Designing a minibinder against superoxide dismutase

The target was superoxide dismutase from Euphyllophyta.

Target sequence: MSSSSSPVQLELKAPPYPLDALEPYMSQKTLEFHWGKHHRGYVDNLNKQIVGTDLHGLALEEIIVKSYNNGNPLPTFNNAAQAWLSIWNHDFFWSSMKPGGGGRPSGLVLELIEREFGSVEALLNEFKQAALTQFGSGWAWLGYKDGKIVVEKTANAVNPLVADYHPLLTVDVWEHAYYLDYQNRRPDFVSTFIENLLSWDAVSERLEEAIAKAA

Starting binder sequence: GLSPEEKERAKFVDKQEVINFAKGLIDWDAEHGNTEATEEYKKMLEMLENVDDPEDIYAIYKKILEYEAAQ

Computed backbone of the complex, before any changes:
Amino acid sequence: MSSSSSPVQLELKAPPYPLDALEPYMSQKTLEFHWGKHHRGYVDNLNKQIVGTDLHGLALEEIIVKSYNNGNPLPTFNNAAQAWLSIWNHDFFWSSMKPGGGGRPSGLVLELIEREFGSVEALLNEFKQAALTQFGSGWAWLGYKDGKIVVEKTANAVNPLVADYHPLLTVDVWEHAYYLDYQNRRPDFVSTFIENLLSWDAVSERLEEAIAKAA
Amino acid sequence: GLSPEEKERAKFVDKQEVINFAKGLIDWDAEHGNTEATEEYKKMLEMLENVDDPEDIYAIYKKILEYEAAQ
């Protein structure tokens, strides 16, 4: 129900599954916290920042473009960019997982992995190492660059959208992503993500998108 | 105390990101009538704003997460 004083607001997208669908690997309590409080907090904060500005009612990407102001950033740009990157990263993360995830890739994804890494195991070992060695808070990624699948890691809210690769998969390794279920045991969380949550379907779909975009 | 692994992670903590995290929790709990949680997170935000040592910042971040886990 909209109020008479509230024009269009940025909306928090729900994960593509019920909040208990990733049990027992990621608890409903973790989803309620991480998505329902933390991710929502970025959306709500950005909405508050744009009230009373000419950014109000614009889509998230439009807010970033307008606040960059043709290379003369507005005072809100750094906050808007950080919020946008955080909102985007979390949306991407939720759709990087699925109930009954893990398993093995197939099709073109498998072909590229075997070509570039020799085996799925070798790729996943490299991905796991990126996640474990992202010292501090951040993200690990699979990406697509120059016809190849690559492994990357980024700190804080940084993501590859302005980089020279297309993201295919991410895992959030900020402590709040896993602490409620795994405490300080990031290796257990990352192993569980790889084995039980990772959506190879999402990777395949995103690879098709990346190839189409390059055409 | 922080474990050796946590001390290494603390070196890379971003104070403003932890502040933003705490503020988001405060706003959510206040809007949902969770008065006790709101006040506890406000106390931790005040502590956070008065420290600059990365290990102290990380310890407060961990304390926030421990409180949330106990809810």

Every structure and binding effect described here was predicted by computation rather than measured.

The first variant made the binder mutations Glu8→Gln + Leu25→Ile. Glu8, in helix 1, had no stable partner, while Leu25, in helix 2, rested against the target's Phe33 and Lys37. The pair outperformed the start in silico and became the incumbent, the design on which further mutations were made. Gln8 reached target Phe135, Ile25 kept Phe33, and binder Arg9 gained a hydrogen bond to the backbone of target Asn184. Either mutation could have been responsible.

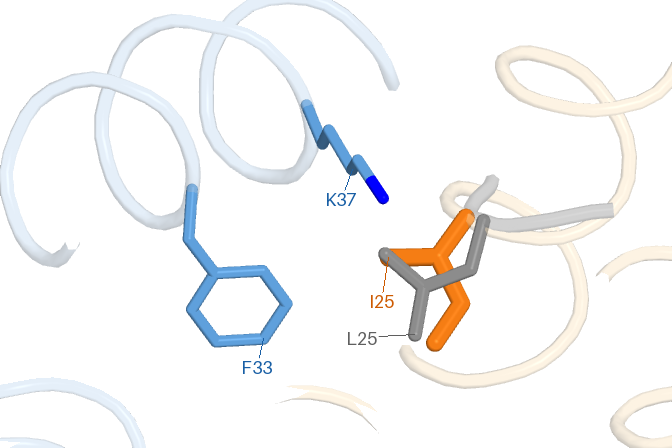
Leu25→Ile beside target Phe33 and Lys37, with the old side chain gray, the new one orange and target residues blue. Here and below, any dashes link polar atoms that lie close in one sampled model; a bond that most other predictions lack is treated as absent in the text.

Asn20→Phe + Lys63→Ala changed residues in helices 2 and 4 that had no lasting contact with the target. Predicted affinity stayed about level, and the incumbent remained. Phe20 lay against target Tyr42 and Asn45, while Ala63 found no partner. Covering more surface was apparently not enough.

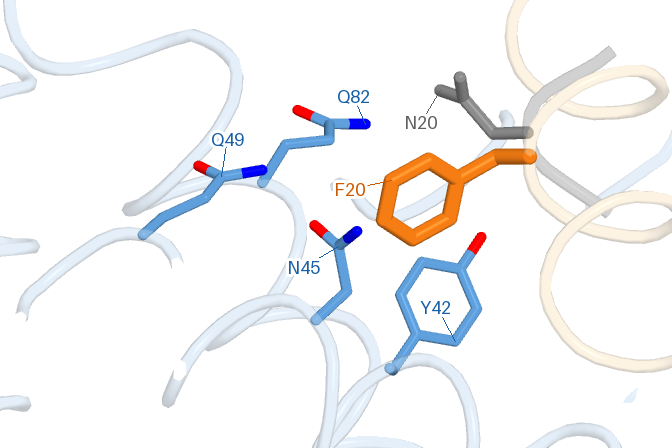
Asn20→Phe with target Tyr42, Asn45, Gln49 and Gln82.

Next came Asp27→Glu + Leu65→Val. Asp27, in helix 2, formed a salt bridge with target Lys48, and Leu65, in helix 4, sat among target Phe33, Glu175, His176 and Tyr179. The modelled interaction got weaker. Glu27 kept the bridge but approached the target's similarly charged Asp44, and the shorter Val65 reached only His176 and Tyr179. Repulsion, looser packing or both may have hurt.

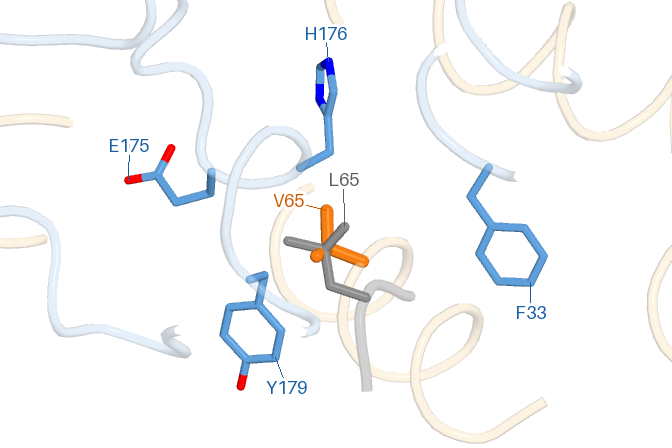
Leu65→Val among target Phe33, Glu175, His176 and Tyr179.

Glu17→Phe + Glu68→Phe replaced acids in helices 2 and 4. Glu17 hydrogen-bonded to target Gln82 and touched Trp174; Glu68 lay against target Phe33 and Leu180 and formed a salt bridge with Lys37. Predicted affinity fell sharply. The binder shifted, with Phe17 meeting target His38, Trp174 and His176, and Phe68 meeting target Lys29, Phe33 and Leu180. Lys37 lost its bridges to binder positions 29 and 68, a plausible cost despite a new one to binder Glu31.

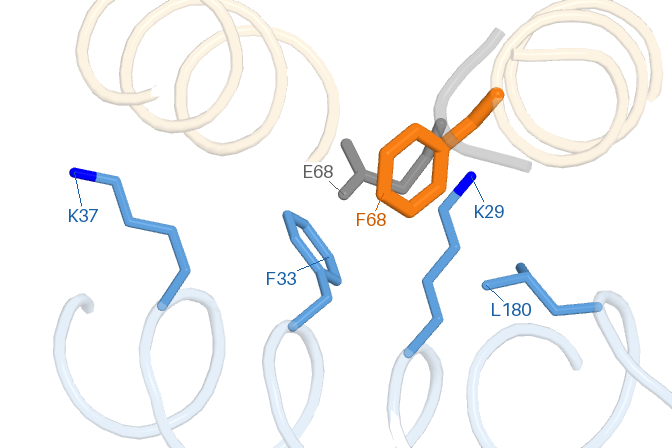
Glu68→Phe with target Lys29, Phe33, Lys37 and Leu180.

In Phe12→Tyr + Asp29→Asn, the original helix 1 ring touched target Phe135, and the helix 2 acid paired with target Lys37. The variant was about as likely to bind, by the model, and was not kept. Tyr12 preserved the ring contact, while Asn29 lost the salt bridge, suggesting that this particular charge pair was dispensable.

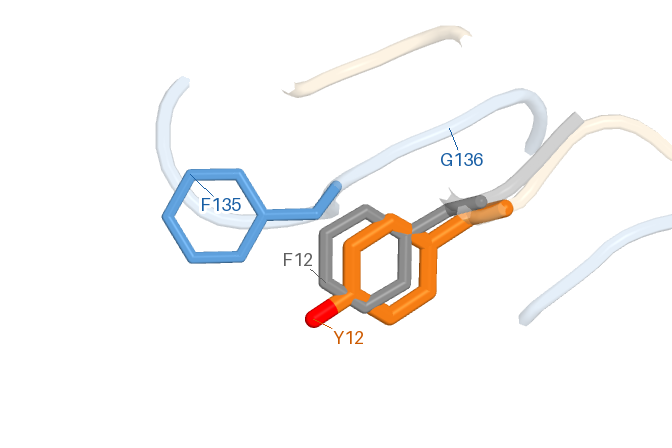
Phe12→Tyr beside target Phe135 and Gly136.

Glu17→Pro + Tyr58→Phe altered the acid beside target Gln82 and Trp174, along with a helix 4 tyrosine hydrogen-bonded to target Glu175. It underperformed in silico. Both replacements still touched those neighbors, but neither could make the old hydrogen bond. These losses, or proline's strain on a helix, may have outweighed new polar contacts from binder Arg9 and Asp14.

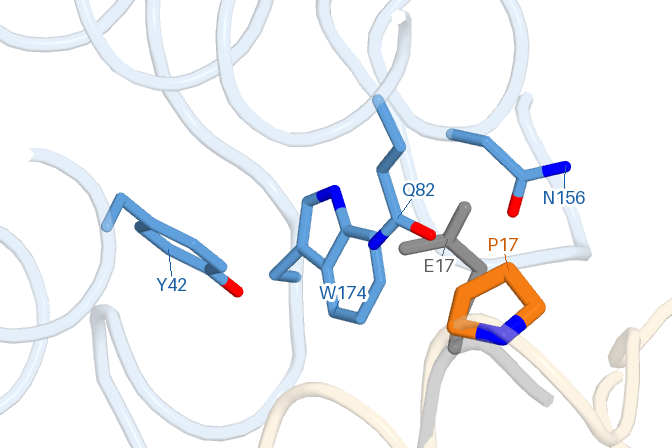
Glu17→Pro with target Tyr42, Gln82, Asn156 and Trp174.

Phe21→Tyr + Gln71→Asn followed. Phe21, in helix 2, nestled against target Phe33, His38 and His176, whereas the terminal Gln71 only grazed target Lys29. The mutations were predicted to weaken binding. Asn71 remained peripheral, but Tyr21 and binder Leu65 both lost Phe33, and binder Glu17 lost its bond to target Gln82. The added hydroxyl probably fitted poorly in this snug site.

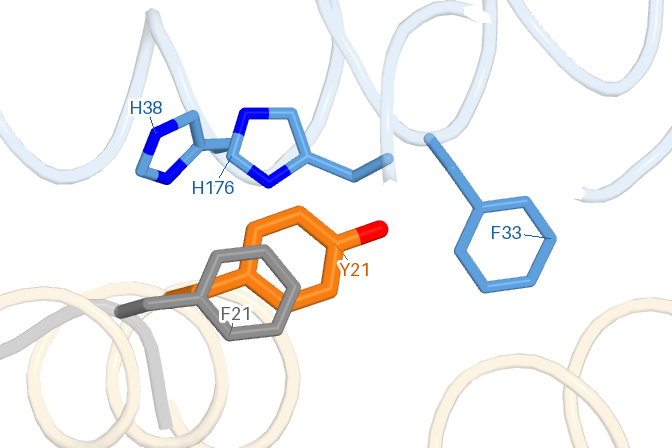
Phe21→Tyr against target Phe33, His38 and His176.

Leu65→Asn + Glu66→Met changed neighbors in helix 4: the leucine spanning target Phe33, Glu175, His176 and Tyr179, and an acid hydrogen-bonded to that tyrosine. Predicted affinity fell. Asn65 bonded to the His176 backbone but lost Phe33 and Glu175, while Met66 touched Tyr179 without a hydrogen bond. As with valine, position 65 may have missed leucine's nonpolar reach, although neither variant isolated it.

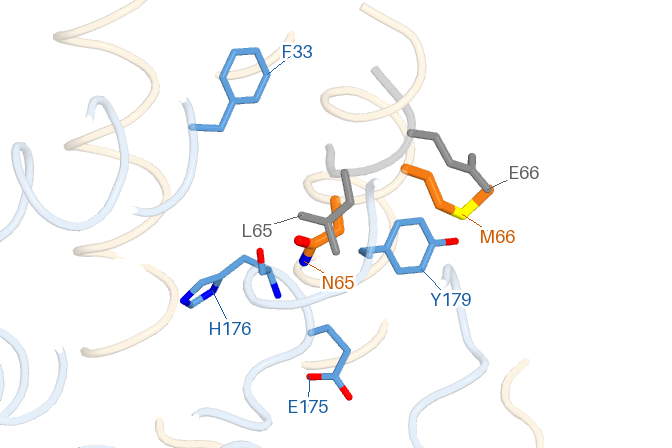
Leu65→Asn + Glu66→Met with target Phe33, Glu175, His176 and Tyr179.

Arg9→Thr + Phe12→Trp lay in helix 1. Arg9 hydrogen-bonded to target Tyr178 and the Asn184 backbone, close to the target's positive Arg186, and Phe12 touched target Phe135. By the model, this variant was less likely to bind. Both new residues reached target Gly136, and Trp12 retained Phe135, but arginine's hydrogen bonds were gone. They may have been worth more than relief from the nearby charge.

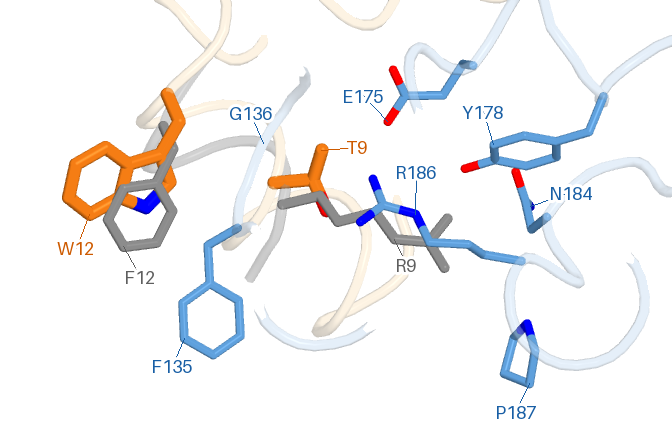
Arg9→Thr + Phe12→Trp with target residues including Phe135, Gly136, Tyr178, Asn184 and Arg186.

Asp27→Pro replaced the helix 2 acid paired with target Lys48. Predicted affinity rose, making this the new incumbent. Pro27 had no persistent target contact, while binder Ile25 gained target His38 and binder Gln8 lost target Phe135. Proline may have adjusted how the helix sat, but the contacts alone did not explain the gain.

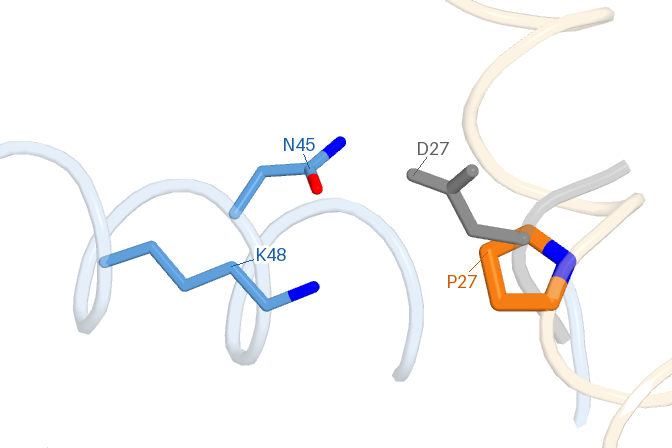
Asp27→Pro near target Asn45 and Lys48.

Tyr61→Phe + Lys62→Asp changed helix 4, where Tyr61 hydrogen-bonded to target His176 and the backbones of Glu175 and His176, and Lys62 leaned on target Tyr179. The modelled interaction got much weaker. Phe61 touched target Trp174 and Glu175 without those bonds, and Asp62 hydrogen-bonded to Tyr179. The missing hydroxyl was a likely cause, though added negative charge near Glu175 could have contributed.

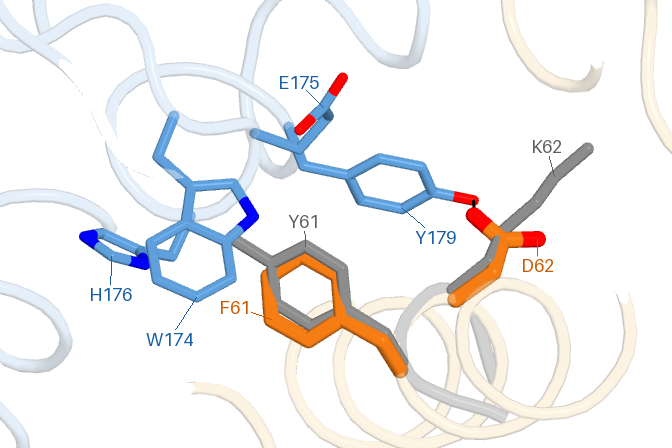
Tyr61→Phe + Lys62→Asp with target Trp174, Glu175, His176 and Tyr179.

Glu66→Asp shortened the helix 4 acid that touched and hydrogen-bonded to target Tyr179. Predicted binding was essentially unchanged, so the incumbent stood. Asp66 made the same contacts, suggesting that side-chain length mattered little while the bond survived.

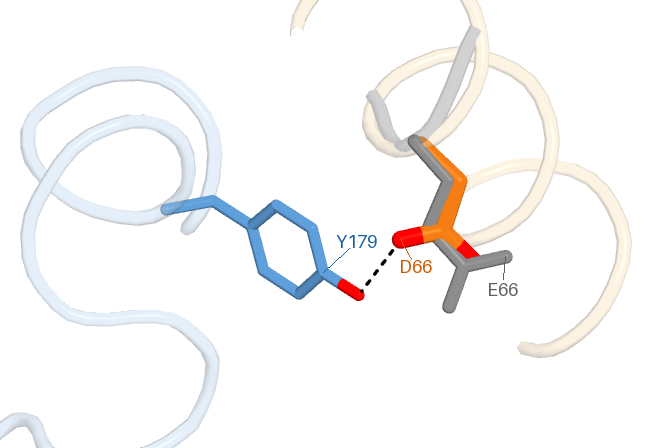
Glu66→Asp beside target Tyr179.

Ser3→Asn + Ile25→Leu involved a loop residue that brushed target Asn184 and the helix 2 residue now against target Phe33, Lys37 and His38. The pair underperformed in silico. Asn3 stayed at the margin, while Leu25 lost His38, hinting that isoleucine's shape suited the site better.

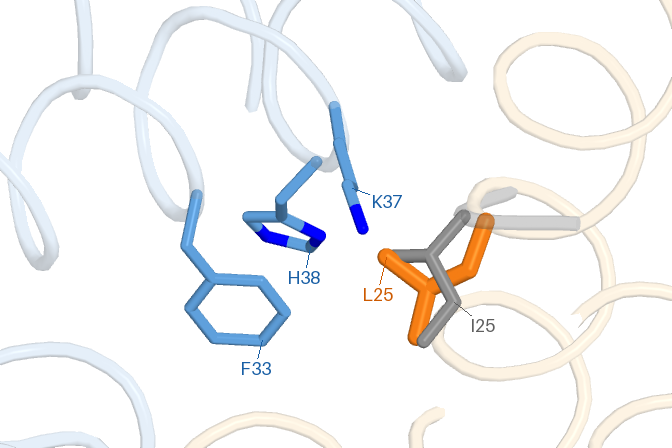
Ile25→Leu with target Phe33, Lys37 and His38.

Glu68→Leu changed only the helix 4 acid that bridged to target Lys37 and lay along Phe33 and Leu180. It was predicted to weaken binding greatly. Leu68 retained just Phe33, which binder Ile25 and Leu65 both lost, and binder Tyr61 lost its bond to the target's Glu175 backbone. Consistent with the earlier phenylalanine variant, glutamate seemed to provide a charged anchor that a hydrophobic residue could not replace.

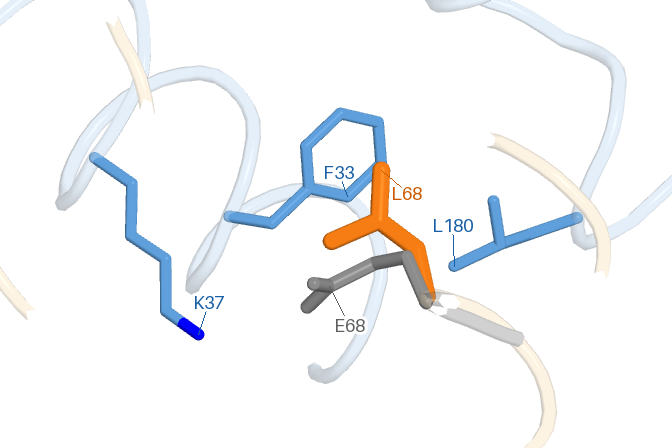
Glu68→Leu beside target Phe33, Lys37 and Leu180.

Ser3→Asp + Val13→Pro altered two loop residues, the first skimming target Asn184 and the second without a regular partner. The variant was far less likely to bind, by the model. Asp3 made no stable contact, Pro13 met target Trp174, and the binder moved, forming new polar contacts but losing the bond from its Arg9 to target Tyr178. A stiffer loop may have misplaced helix 1, though Asp3 could have shared the blame.

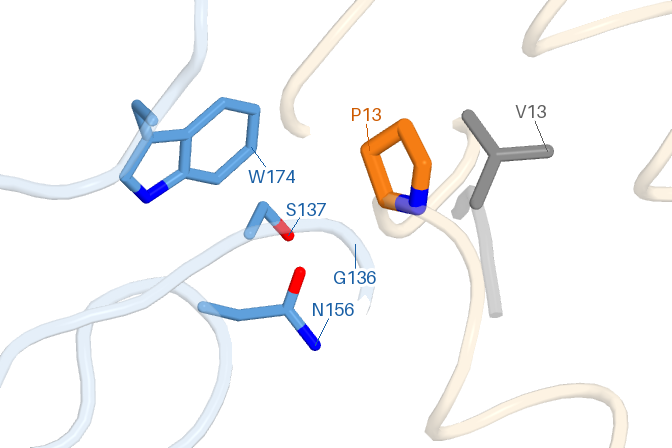
Val13→Pro with target Gly136, Ser137, Asn156 and Trp174.

Glu17→Trp replaced a helix 2 residue that by now rested against target Asn156 and Trp174. Predicted affinity fell steeply. Trp17 kept both and added target Gln82 and Ala157, but binder Phe21, Ile25 and Leu65 all lost target Phe33. The bulky ring may have levered those residues away. With the phenylalanine and proline variants, this suggested a preference for a flexible, polar side chain here.

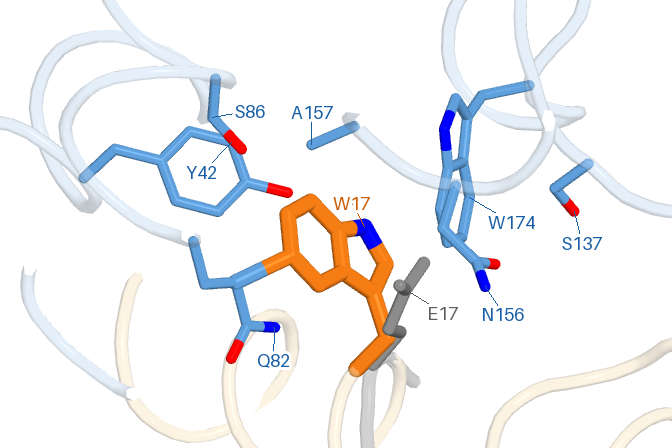
Glu17→Trp with target residues including Gln82, Asn156, Ala157 and Trp174.

In Gly24→Ala + Lys62→Arg, the helix 2 glycine had only glancing contact with target Lys37, Gly41 and Asn45, and the helix 4 lysine touched target Tyr179. The modelled interaction got stronger, and both mutations joined the incumbent. Ala24 settled against target Gly41 and Tyr42, while Arg62 kept Tyr179. Alanine's methyl group may have filled a gap and steadied the helix, but its effect was not separated from arginine's.

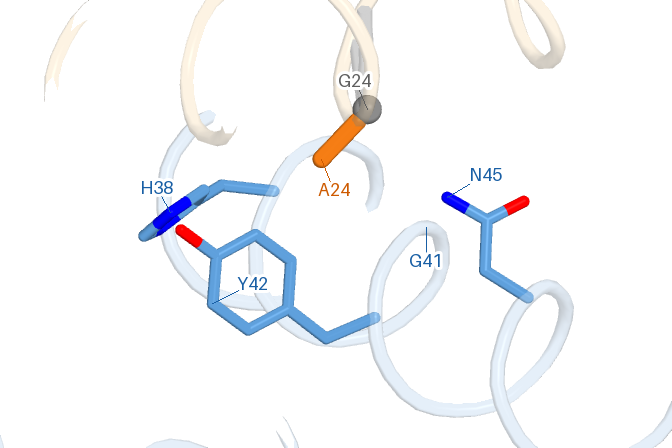
Gly24→Ala with target His38, Gly41, Tyr42 and Asn45.

Ile25→Leu was then tried alone, at the helix 2 site facing target Phe33, Lys37 and His38. It underperformed in silico by a wide margin and was not kept. Leu25 touched the same residues, but binder Glu66 lost its bond to target Tyr179, and binder Glu68 lost packing against target Lys37 and Leu180. Moving the side chain's branch point apparently disturbed the fit of helix 4.

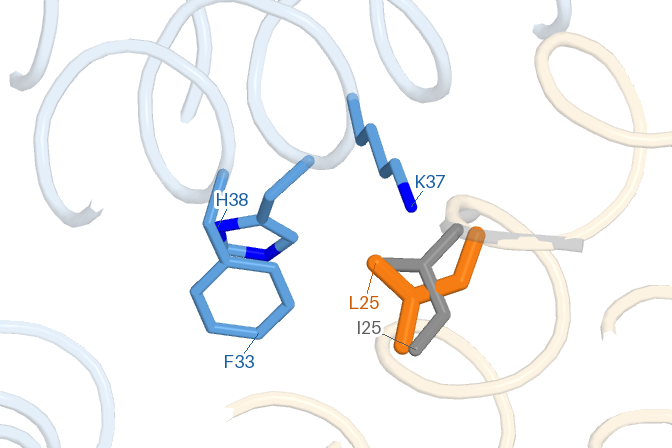
Ile25→Leu against target Phe33, Lys37 and His38.

The best design overall carried Glu8→Gln + Gly24→Ala + Leu25→Ile + Asp27→Pro + Lys62→Arg. It far outperformed the start in silico, and its interface was predicted with confidence.

Final binder sequence: GLSPEEKQRAKFVDKQEVINFAKAIIPWDAEHGNTEATEEYKKMLEMLENVDDPEDIYAIYRKILEYEAAQ

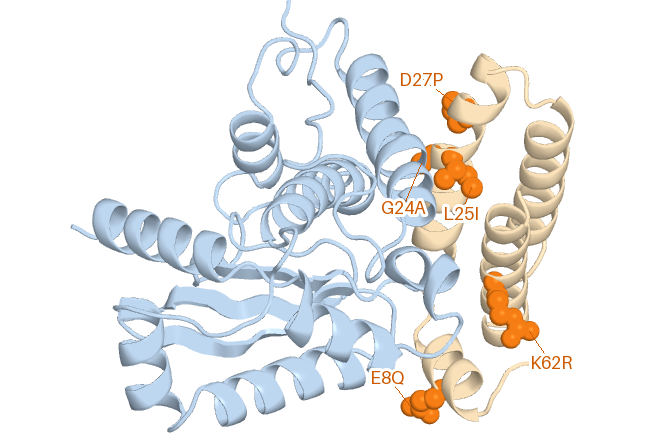
The final complex, with the target pale blue, the binder pale orange and side chains that differ from the start as orange spheres.

The predictions favored a closely fitted hydrophobic group of binder Phe21, Ile25 and Leu65 around the target's Phe33, His38 and His176. Around it, they favored polar binder residues: Glu68 paired with target Lys37, Glu17 beside target Trp174, Tyr58 and Tyr61 bonding to the target's Glu175–His176 segment, and Arg9 bonding to target Tyr178 and Asn184. Either acid served at binder position 66, opposite target Tyr179. Single mutations gave the clearest support for the binder's Glu17, Ile25, Pro27 and Glu68; the other preferences, including Gln8, Ala24 and Arg62, rested on paired changes.

In the binder, the predictions argued against hydrophobic replacements at 17 or 68 and leucine at 25. Less directly, they disfavored shorter or polar residues at 65, a hydroxyl added at 21 or removed at 61, and proline at 13. Extra contacts alone did not ensure higher predicted affinity, especially when packing around the target's Phe33 was lost in exchange.